Client: The target is a fibronectin type-II domain-containing protein from Cyprinodontoidei.

Target sequence: EIRWTTYLITTTFFLLFFIHFSELYTIEGNAAGRPCMFPFFYENQWYSSCTLIDSINNQHWCSVETKFEHQTWGFCPTNSEY

Starting antibody Fv, numbered sequentially along each chain: VH: QVQLQQSGPELVRPGASVKMSCKASGYTSTSYGMHWVKQRPGQALEWIGMIGTSDGETTLNQKFRGKATLNVDKSSNTAYMQLSSLTSEDSAVYYCARYNPMKDYWGQGTTLTVSS VL: DIQMTQSPASLSASVGETVTITCRASENIYSSLTWYQQKQGKSPQLLVYNANRLGEGVPSRFSGSGSGTQFSLKINSLQPEDFGGYFCQHLPDGILTFGGGTKLEVK

Co-folded model of the target and the binder:
């Protein structure tokens, strides 16, 4: 049926899109080399990208876990955001 | 700013149990890990364990299994640690702590004295 | 488990001297090492995070160095308020490990 074919194409497109979106790897921190987890929850806020919140060295960072309960994080590569 | 306020000093007899608290205030994150740390006089810090405040999951140092029990009360934003079967080796200052990426927060410590 | 070996256990120095404290990890921890100061009867205060980055408000006479398994804390030109305890710490996946500590005493 045409409707089922539309579902398959749409689902495949979204899956491929999400695969490309998940490849940002931390440097330093306590979880260097692990991928950022987006979105992540930190201090009652959701983040879908690297943040400067609470950064004392003005470097972007991310969590490698959805909720920041194991304190695993790293800095974001400087040029990967652009 | 986050403040961690711990319960007051305890003087107890061997064989008893004690429950101490650590109340987080200043703002209320709903999801973080609360650590507990032991320090005997003149000695190094020793990690007891951590409890996740969102899911209540605990990770204990194997040395403290059967000794320490960690709990959290989300409604009061208070973490608890119970120590059982107390001996003189349990006499120490106990700290609660939480960690953010580039800073941390420590309670003022709770002094436990176990004496016969 | 990762073990942190800290030396020396105690150190005597005079105001104005420069001292170095070392911490060795039992395995590669990259730059994931934190240094603390702890005054007698007080909770720890962060000095250096990520091996070599100063904590907020920490005087520039403190510096950290090292990576992998070997780390150092250096205190240039000691001040009276610098005497006390120092220790290193590593926090892998929600597990805390501490060095044995160094007691810095006035000579």
């Amino acid at each position: 049926e045409i409707r089922w074919t539309t579902y398959l194409i749409t689902t495949t497109f979204f899956l491929l899109f999400f695969i490309h979106f998940s490849e940002l790897y931390t440097i330093e921190g306590n979880a260097a080399g692990r991928p950022c987890m987006f979105p992540f929850f930190y201090e009652n806020q959701w983040y879908s990208s690297c943040t400067l919140i609470d950064s004392i060295n003005n470097q972007h960072w991310c969590s490698v876990e959805t909720k920041f309960e194991h304190q695993t994080w790293g800095f974001c590569p400087t040029n990967s955001e652009y | 700013q986050v403040q961690l306020q711990q319960s007051g000093p305890e003087l107890v007899r061997p064989g008893a149990s004690v429950k101490m608290s650590c109340k987080a205030s200043g703002y209320t994150s709903t999801s973080y890990g609360m650590h507990w740390v032991k320090q005997r006089p003149g000695q190094a810090l020793e990690w007891i364990g951590m409890i996740g405040t969102s899911d209540g999951e605990t990770t204990l140092n194997q040395k403290f299994r059967g000794k320490a029990t960690l709990n959290v009360d989300k409604s009061s934003n208070t973490a608890y640690m119970q120590l059982s079967s107390l001996t003189s080796e349990d006499s120490a200052v106990y700290y609660c702590a939480r960690y953010n990426p580039m800073k941390d927060y420590w309670g003022q410590g709770t002094t436990l004295t176990v004496s016969s | 488990d990762i073990q942190m070996t800290q030396s020396p256990a105690s150190l005597s120095a005079s105001v104005g001297e420069t001292v170095t404290i070392t911490c060795r990890a039992s395995e590669n921890i990259y730059s994931s090492l934190t240094w603390y100061q702890q005054k007698q009867g007080k909770s720890p205060q962060l000095l250096v995070y990520n091996a070599n980055r100063l904590g907020e408000g920490v005087p520039s006479r403190f510096s950290g160095s090292g990576s992998g398994t070997q780390f150092s804390l250096k205190i240039n030109s000691l001040q009276p308020e610098d005497f006390g305890g120092y220790f290193c710490q590593h926090l892998p996946d929600g597990i805390l490990t501490f060095g044995g500590g160094t007691k810095l005493e006035v000579k």

Consultant: Every structure and binding outcome here is computed, not measured.

Client: The first variant has glycine in place of heavy Asn100, which hydrogen-bonds to target Tyr42 and Glu43 from CDR-H3. Gain, loss or neutral?

Consultant: Neutral, as predicted, so the start remains the running best. Glycine only grazes target Tyr42 and Phe68, suggesting those hydrogen bonds add little.

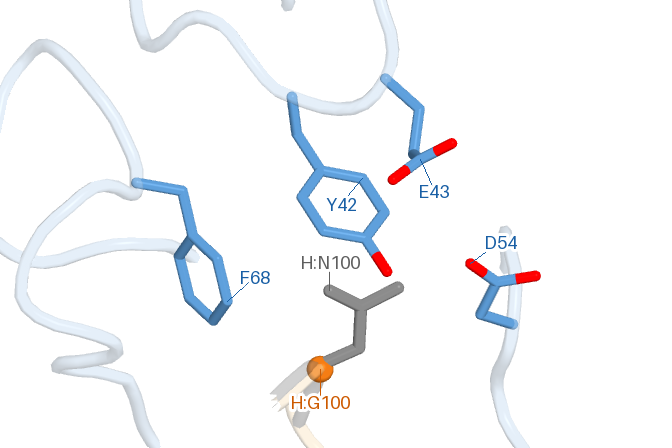
Glycine in place of heavy Asn100 near target Tyr42 and Glu43, with the old side chain gray, the new orange and target residues blue. The close-ups each come from a single predicted structure, whose polar contacts are dashed; a bond that most other predictions lack is treated as absent in the text.

Client: Take leucine in place of heavy Tyr32, asparagine in place of heavy Ser54 and tyrosine in place of light Gly55. Tyr32 grazes target Phe68 and Glu69, Ser54 hydrogen-bonds to target Lys67 and Glu69, and Gly55 has no steady contact. Is association less stable?

Consultant: Yes, far less in the prediction. No reliable pose emerges, so contacts cannot explain why.

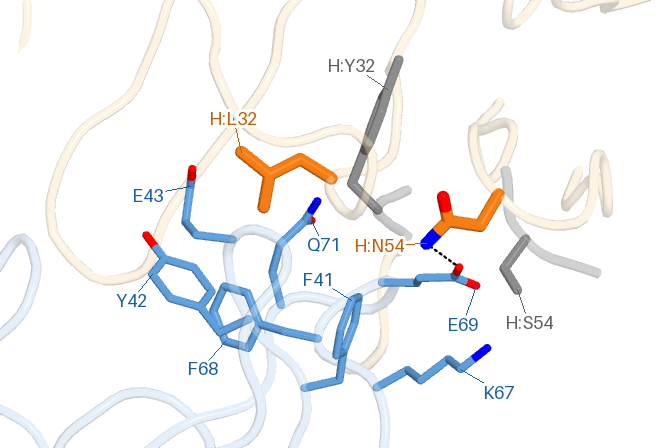
Heavy Asn54 and Leu32 with target Lys67, Phe68 and Glu69.

Client: With lysine in place of heavy Asn100, the partner of target Tyr42 and Glu43, is binding preserved, improved or reduced?

Consultant: Predicted binding improves, making this the running best. Lysine forms salt bridges with target Glu43 and Asp54, although heavy Lys103 loses its packing against the latter. A long, positive side chain probably suits these two acids better than a short amide.

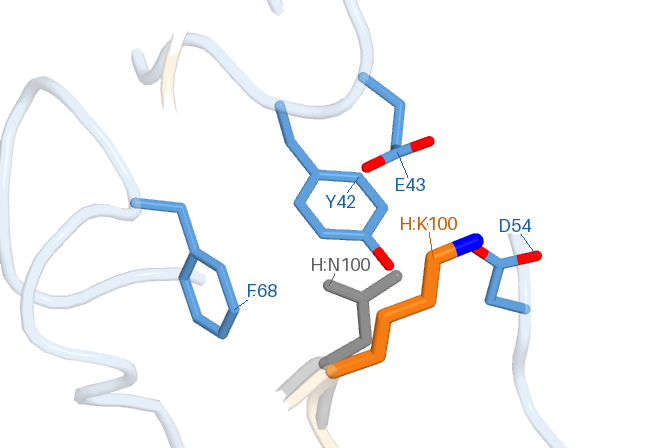
Heavy Lys100 with target Glu43 and Asp54.

Client: The light chain gets threonine in place of Ser32, arginine in place of Asn50 and valine in place of Leu91. Ser32 rests against target Asn30, Asn50 hydrogen-bonds to target Glu28 and Gly29, and Leu91 contacts target Asn30 and Gln71. Gain or loss?

Consultant: A large predicted loss. Arg50 pairs with target Glu28 and Thr32 shifts toward it, but Val91 misses Gln71, and heavy Thr30 releases target Asn44. New salt bridges may not offset a disturbed fit.

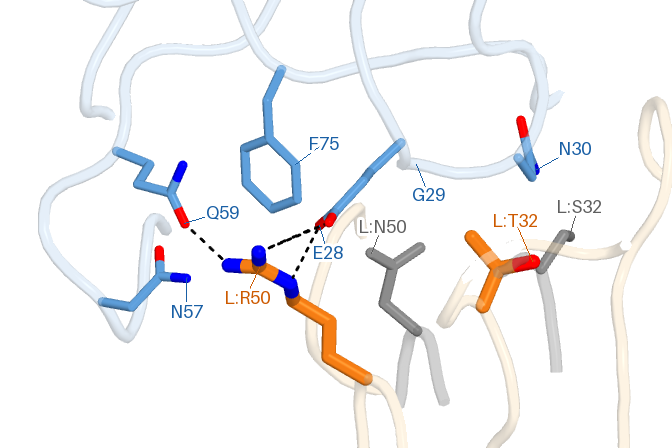
Light Arg50 and Thr32 with target Glu28, Gly29 and Asn30.

Client: In CDR-L2, light Arg53 salt-bridges target Glu28, hydrogen-bonds to Gln59 and lies against Phe75. Does tyrosine in its place destabilize the complex?

Consultant: No, modelled stability is about the same, and arginine stays. Tyrosine hydrogen-bonds to Glu28 and Gln59 and packs against Phe75 and target Asn57, so charge seems dispensable here.

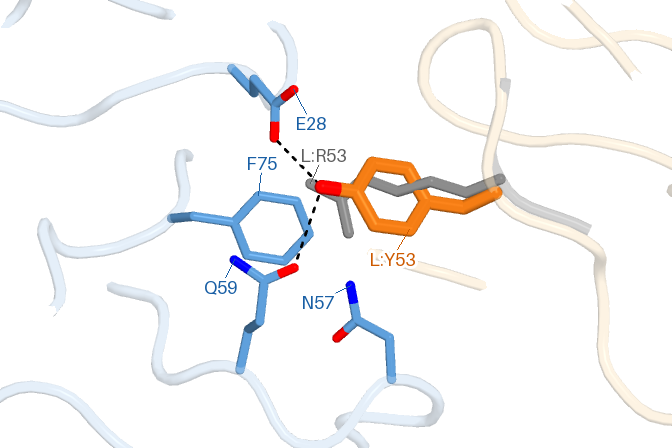
Light Tyr53 with target Glu28, Gln59 and Phe75.

Client: Consider glutamine in place of heavy Tyr27, phenylalanine in place of light Ser32 and glutamate in place of light Asn50. The originals respectively graze target Glu43 and Asn44, touch Asn30, and hydrogen-bond to Glu28 and Gly29. Is binding preserved?

Consultant: It is predicted to fall sharply. Gln27 makes no steady contact, and Phe32 reaches target Trp73. Glu50 trades hydrogen bonds for a negative charge beside target Glu28, a plausible but unisolated cause.

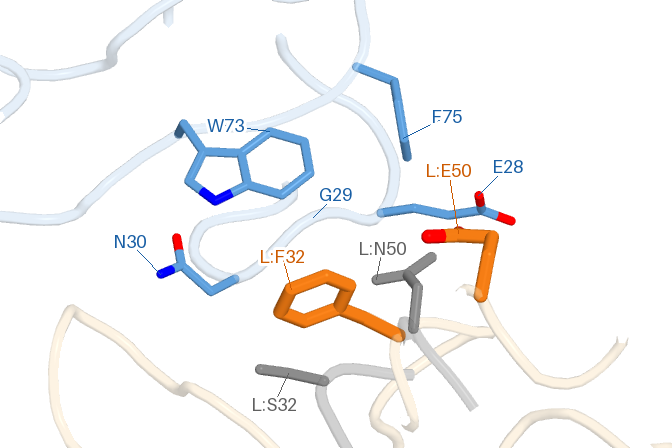
Light Glu50 and Phe32 with target Glu28, Asn30 and Trp73.

Client: How would you label glutamate in place of heavy Lys100, with alanine in place of both light Ser32 and Gly55? Lys100 bridges target Glu43 and Asp54, Ser32 touches Asn30, and Gly55 lacks a steady partner.

Consultant: A large computed loss. The alanines leave their contacts unchanged. Glu100 hydrogen-bonds to target Tyr42 but faces both acids, making repulsion the likeliest explanation.

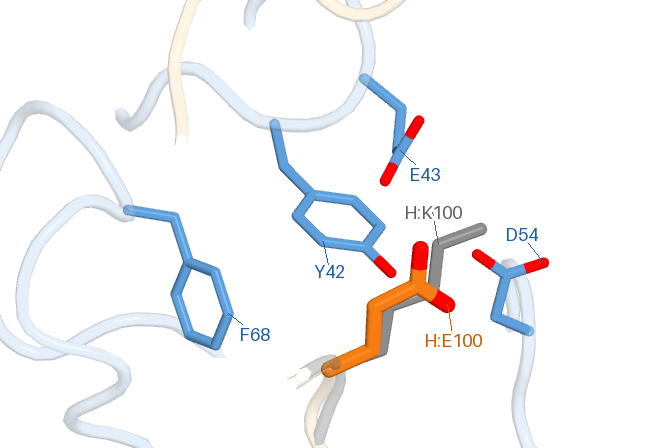
Heavy Glu100 with target Tyr42, Glu43 and Asp54.

Client: Now isoleucine in place of heavy Tyr27, threonine in place of heavy Tyr32 and lysine in place of light Ser32. The tyrosines skim the target's Glu43 and Glu69 loops respectively, and the serine touches Asn30. Is association less stable?

Consultant: Yes, predicted stability drops. Lys32 hydrogen-bonds to the Asn30 backbone, but CDR-H1 loses hydrogen bonds to target Asn44 and Glu69. The tyrosines may help shape that binder loop.

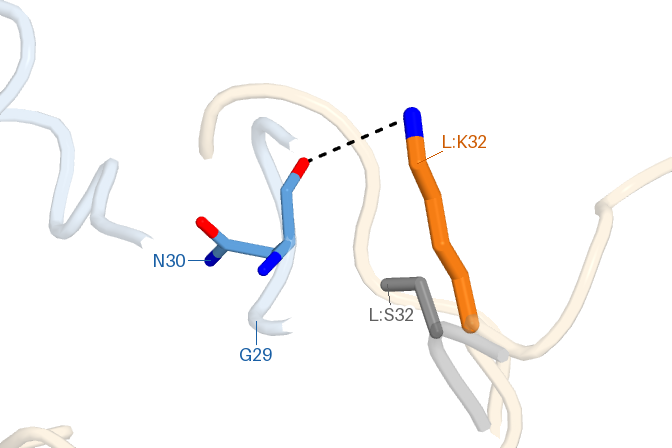
Light Lys32 with target Gly29 and Asn30.

Client: What about aspartate in place of heavy Gly33, glycine in place of light Tyr49 and lysine in place of light Arg53? Gly33 skims target Phe68, Glu69 and Gln71, framework Tyr49 packs against Ile56, and Arg53 engages Glu28, Gln59 and Phe75.

Consultant: Predicted binding is greatly reduced. Without a dependable pose, there are no contacts to assign the blame.

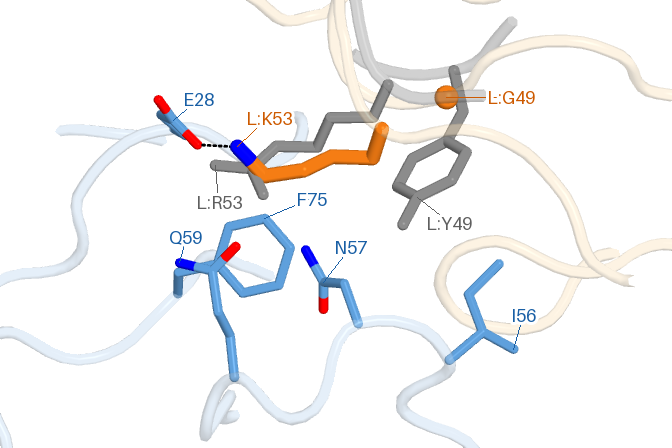
Light Lys53 and Gly49 with target Glu28, Ile56 and Phe75.

Client: In the light chain, take threonine in place of Ser31, alanine in place of Ser32 and serine in place of Pro92. Only Ser32 has a steady contact, with target Asn30. Gain, loss or neutral?

Consultant: A predicted gain, and all three join Lys100 in the running best. Ala32 keeps that contact, Thr31 brushes target Glu28 and Gly29, and Ser92 brushes Asn30. The fit may be subtly better, but such faint contacts explain little, and no edit earns individual credit.

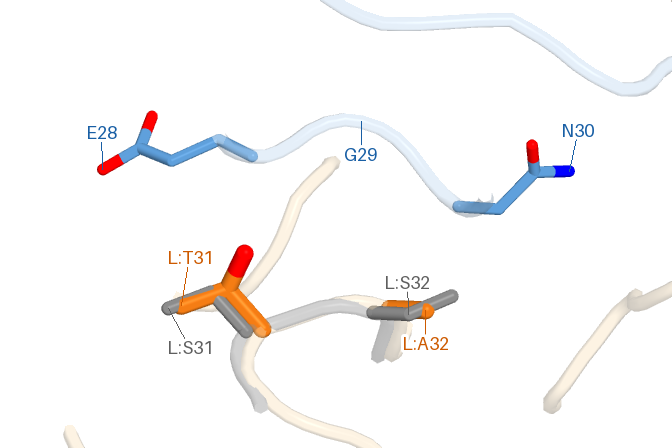
Light Ala32 and Thr31 with target Glu28, Gly29 and Asn30.

Client: Light Asn52 has no steady target contact. Does lysine in its place weaken association?

Consultant: No, computed stability barely moves, and asparagine stays. Lysine finds no steady partner either, which probably explains it.

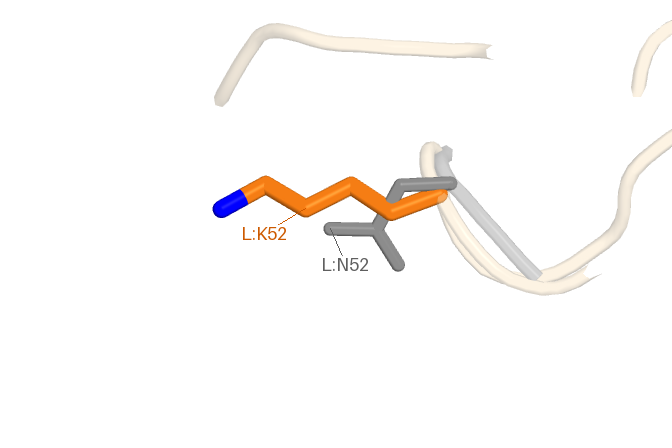
Light Lys52, with no target residue close enough to draw.

Client: With only aspartate in place of heavy Gly33, which skims target Phe68, Glu69 and Gln71, is binding preserved, improved or reduced?

Consultant: Greatly reduced, by prediction. Aspartate hydrogen-bonds to target His70 and the Glu69 backbone, but brings its charge near Glu69, while heavy Thr30 and Ser31 lose target Asn44 and Phe41. Repulsion, crowding or lost glycine flexibility could be responsible.

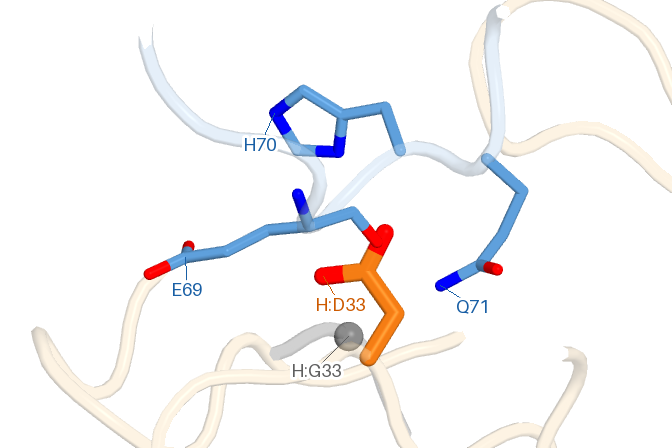
Heavy Asp33 with target Glu69, His70 and Gln71.

Client: Try aspartate in place of heavy Gly52, lysine in place of light Asn52 and tyrosine in place of light Arg53. Gly52 grazes target Glu69, Asn52 has no steady partner, and Arg53 engages target Glu28, Gln59 and Phe75. Which label fits?

Consultant: Neutral in the model, so none is kept. Asp52 still only grazes Glu69, Tyr53 retains arginine's partners, and Lys52 now salt-bridges Glu28. That may balance heavy-chain contacts lost at target Asn44 and Phe41.

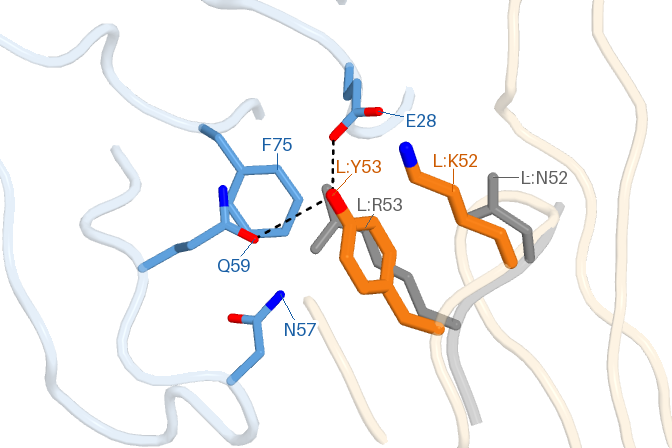
Light Tyr53 and Lys52 with target Glu28, Gln59 and Phe75.

Client: Suppose aspartate in place of heavy Ser31, phenylalanine in place of heavy Lys100 and arginine in place of light Asp93. Ser31 contacts target Phe41 and Glu69, Lys100 bridges Glu43 and Asp54, and Asp93 pairs with Arg34. Is the complex less stable?

Consultant: Yes, it is predicted to be. Asp31 pairs with target Lys67 but sits near Glu69, Phe100 packs without salt bridges, and Arg93 faces target Arg34. Poorer charge matching is the likely theme.

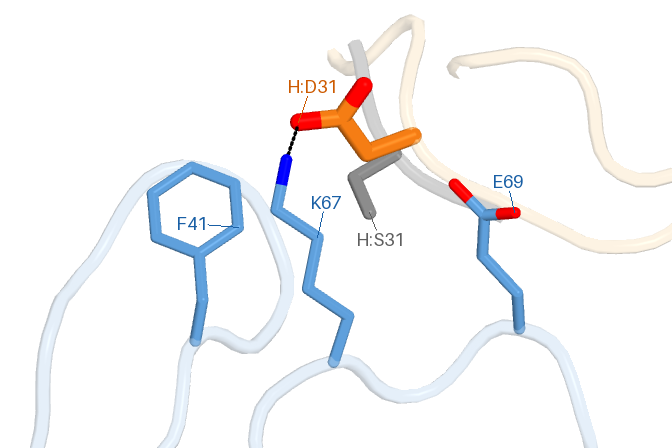
Heavy Asp31 with target Phe41, Lys67 and Glu69.

Client: Next come arginine in place of heavy Tyr27, glycine in place of heavy Pro101 and proline in place of light Ala32. Tyr27 grazes target Glu43, Pro101 nestles among Tyr42, Trp61, Phe68 and Trp73, and Ala32 touches Asn30. Does binding hold?

Consultant: Predicted binding drops steeply, with no trustworthy pose. Removing proline's ring from that aromatic pocket could matter, but contacts cannot confirm it.

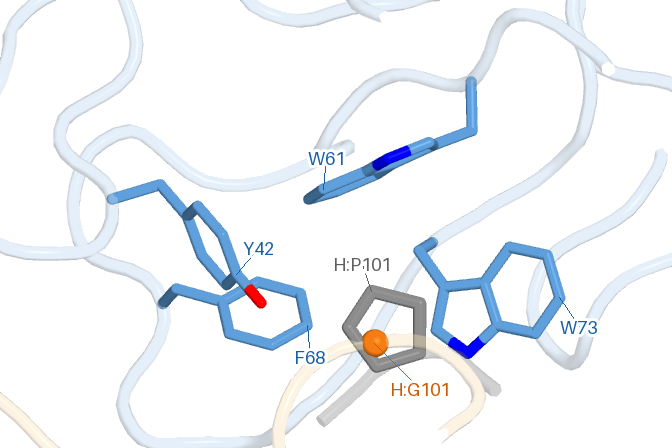
Heavy Gly101 with target Tyr42, Trp61, Phe68 and Trp73.

Client: On the current running best, is tyrosine in place of light Arg53, the partner of target Glu28, Gln59 and Phe75, a gain, loss or neutral?

Consultant: Neutral by prediction, so arginine remains. Tyrosine again keeps all three partners and adds target Asn57, apparently an even trade.

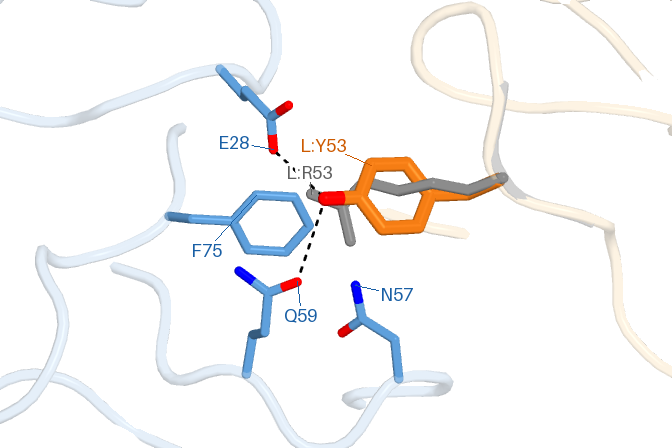
Light Tyr53 with target Glu28, Asn57, Gln59 and Phe75.

Client: The heavy chain gets histidine in place of Asp55, asparagine in place of Lys100 and phenylalanine in place of Pro101. Asp55 lies near target Glu69, Lys100 bridges Glu43 and Asp54, and Pro101 occupies the aromatic pocket. Is association less stable?

Consultant: Yes, far less in the model. His55 merely grazes target Lys67, and Asn100 forfeits both salt bridges. Phe101 touches the pocket but loses the backbone hydrogen bond to target Trp73, while heavy Met102 leaves target Trp61, suggesting the larger ring fits poorly.

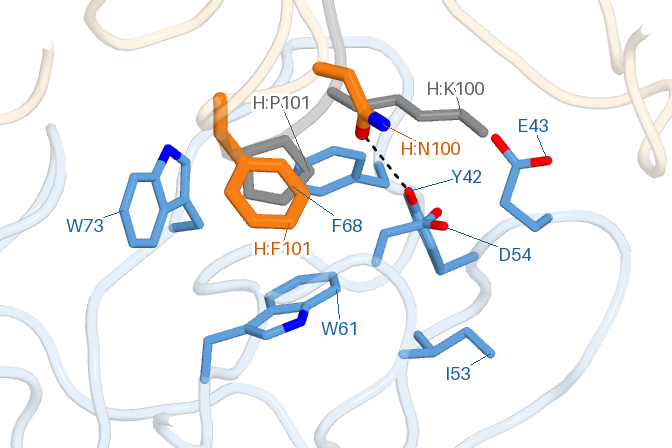
Heavy Phe101 and Asn100 with target Tyr42, Trp61 and Trp73.

Client: Which design is best overall?

Consultant: The one with heavy Lys100 and light Thr31, Ala32 and Ser92. It is predicted to bind better than the start, with a confidently modelled interface.

Final sequence: VH: QVQLQQSGPELVRPGASVKMSCKASGYTSTSYGMHWVKQRPGQALEWIGMIGTSDGETTLNQKFRGKATLNVDKSSNTAYMQLSSLTSEDSAVYYCARYKPMKDYWGQGTTLTVSS VL: DIQMTQSPASLSASVGETVTITCRASENIYTALTWYQQKQGKSPQLLVYNANRLGEGVPSRFSGSGSGTQFSLKINSLQPEDFGGYFCQHLSDGILTFGGGTKLEVK

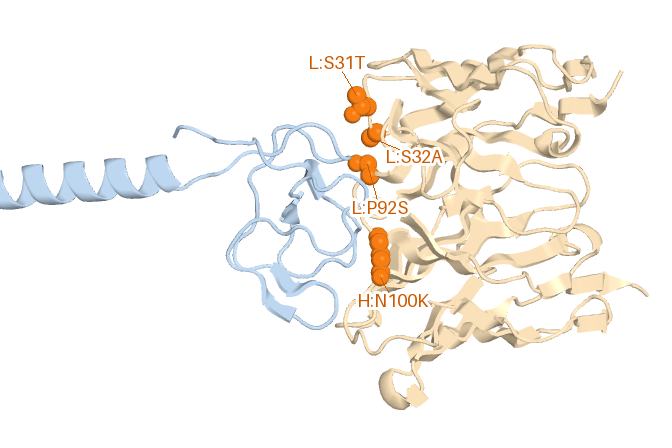
The final complex, with the target pale blue, the binder pale orange and changed side chains as orange spheres.

Client: What does this target want from a binder?

Consultant: The predictions favor a CDR-H3 combining positive charge with compact, nonpolar packing. Heavy Arg98 and Lys100 meet target Glu43, and Lys100 also reaches Asp54. Heavy Pro101 and Met102 cover the aromatic patch around target Trp61 and Trp73.

Around that core, they favor small polar residues at heavy 28, 30, 31 and 54 for target Asn44 and Glu69, and glycine at heavy 33. In the light chain, they favor Ala32 alongside Thr31 and Ser92, neutral Asn50, arginine or tyrosine at 53, and Asp93 opposite target Arg34.

They disfavor aspartate at heavy 33. On weaker evidence from combined edits, they also disfavor acids at heavy 100 or light 50, arginine at light 93, and replacing heavy Pro101.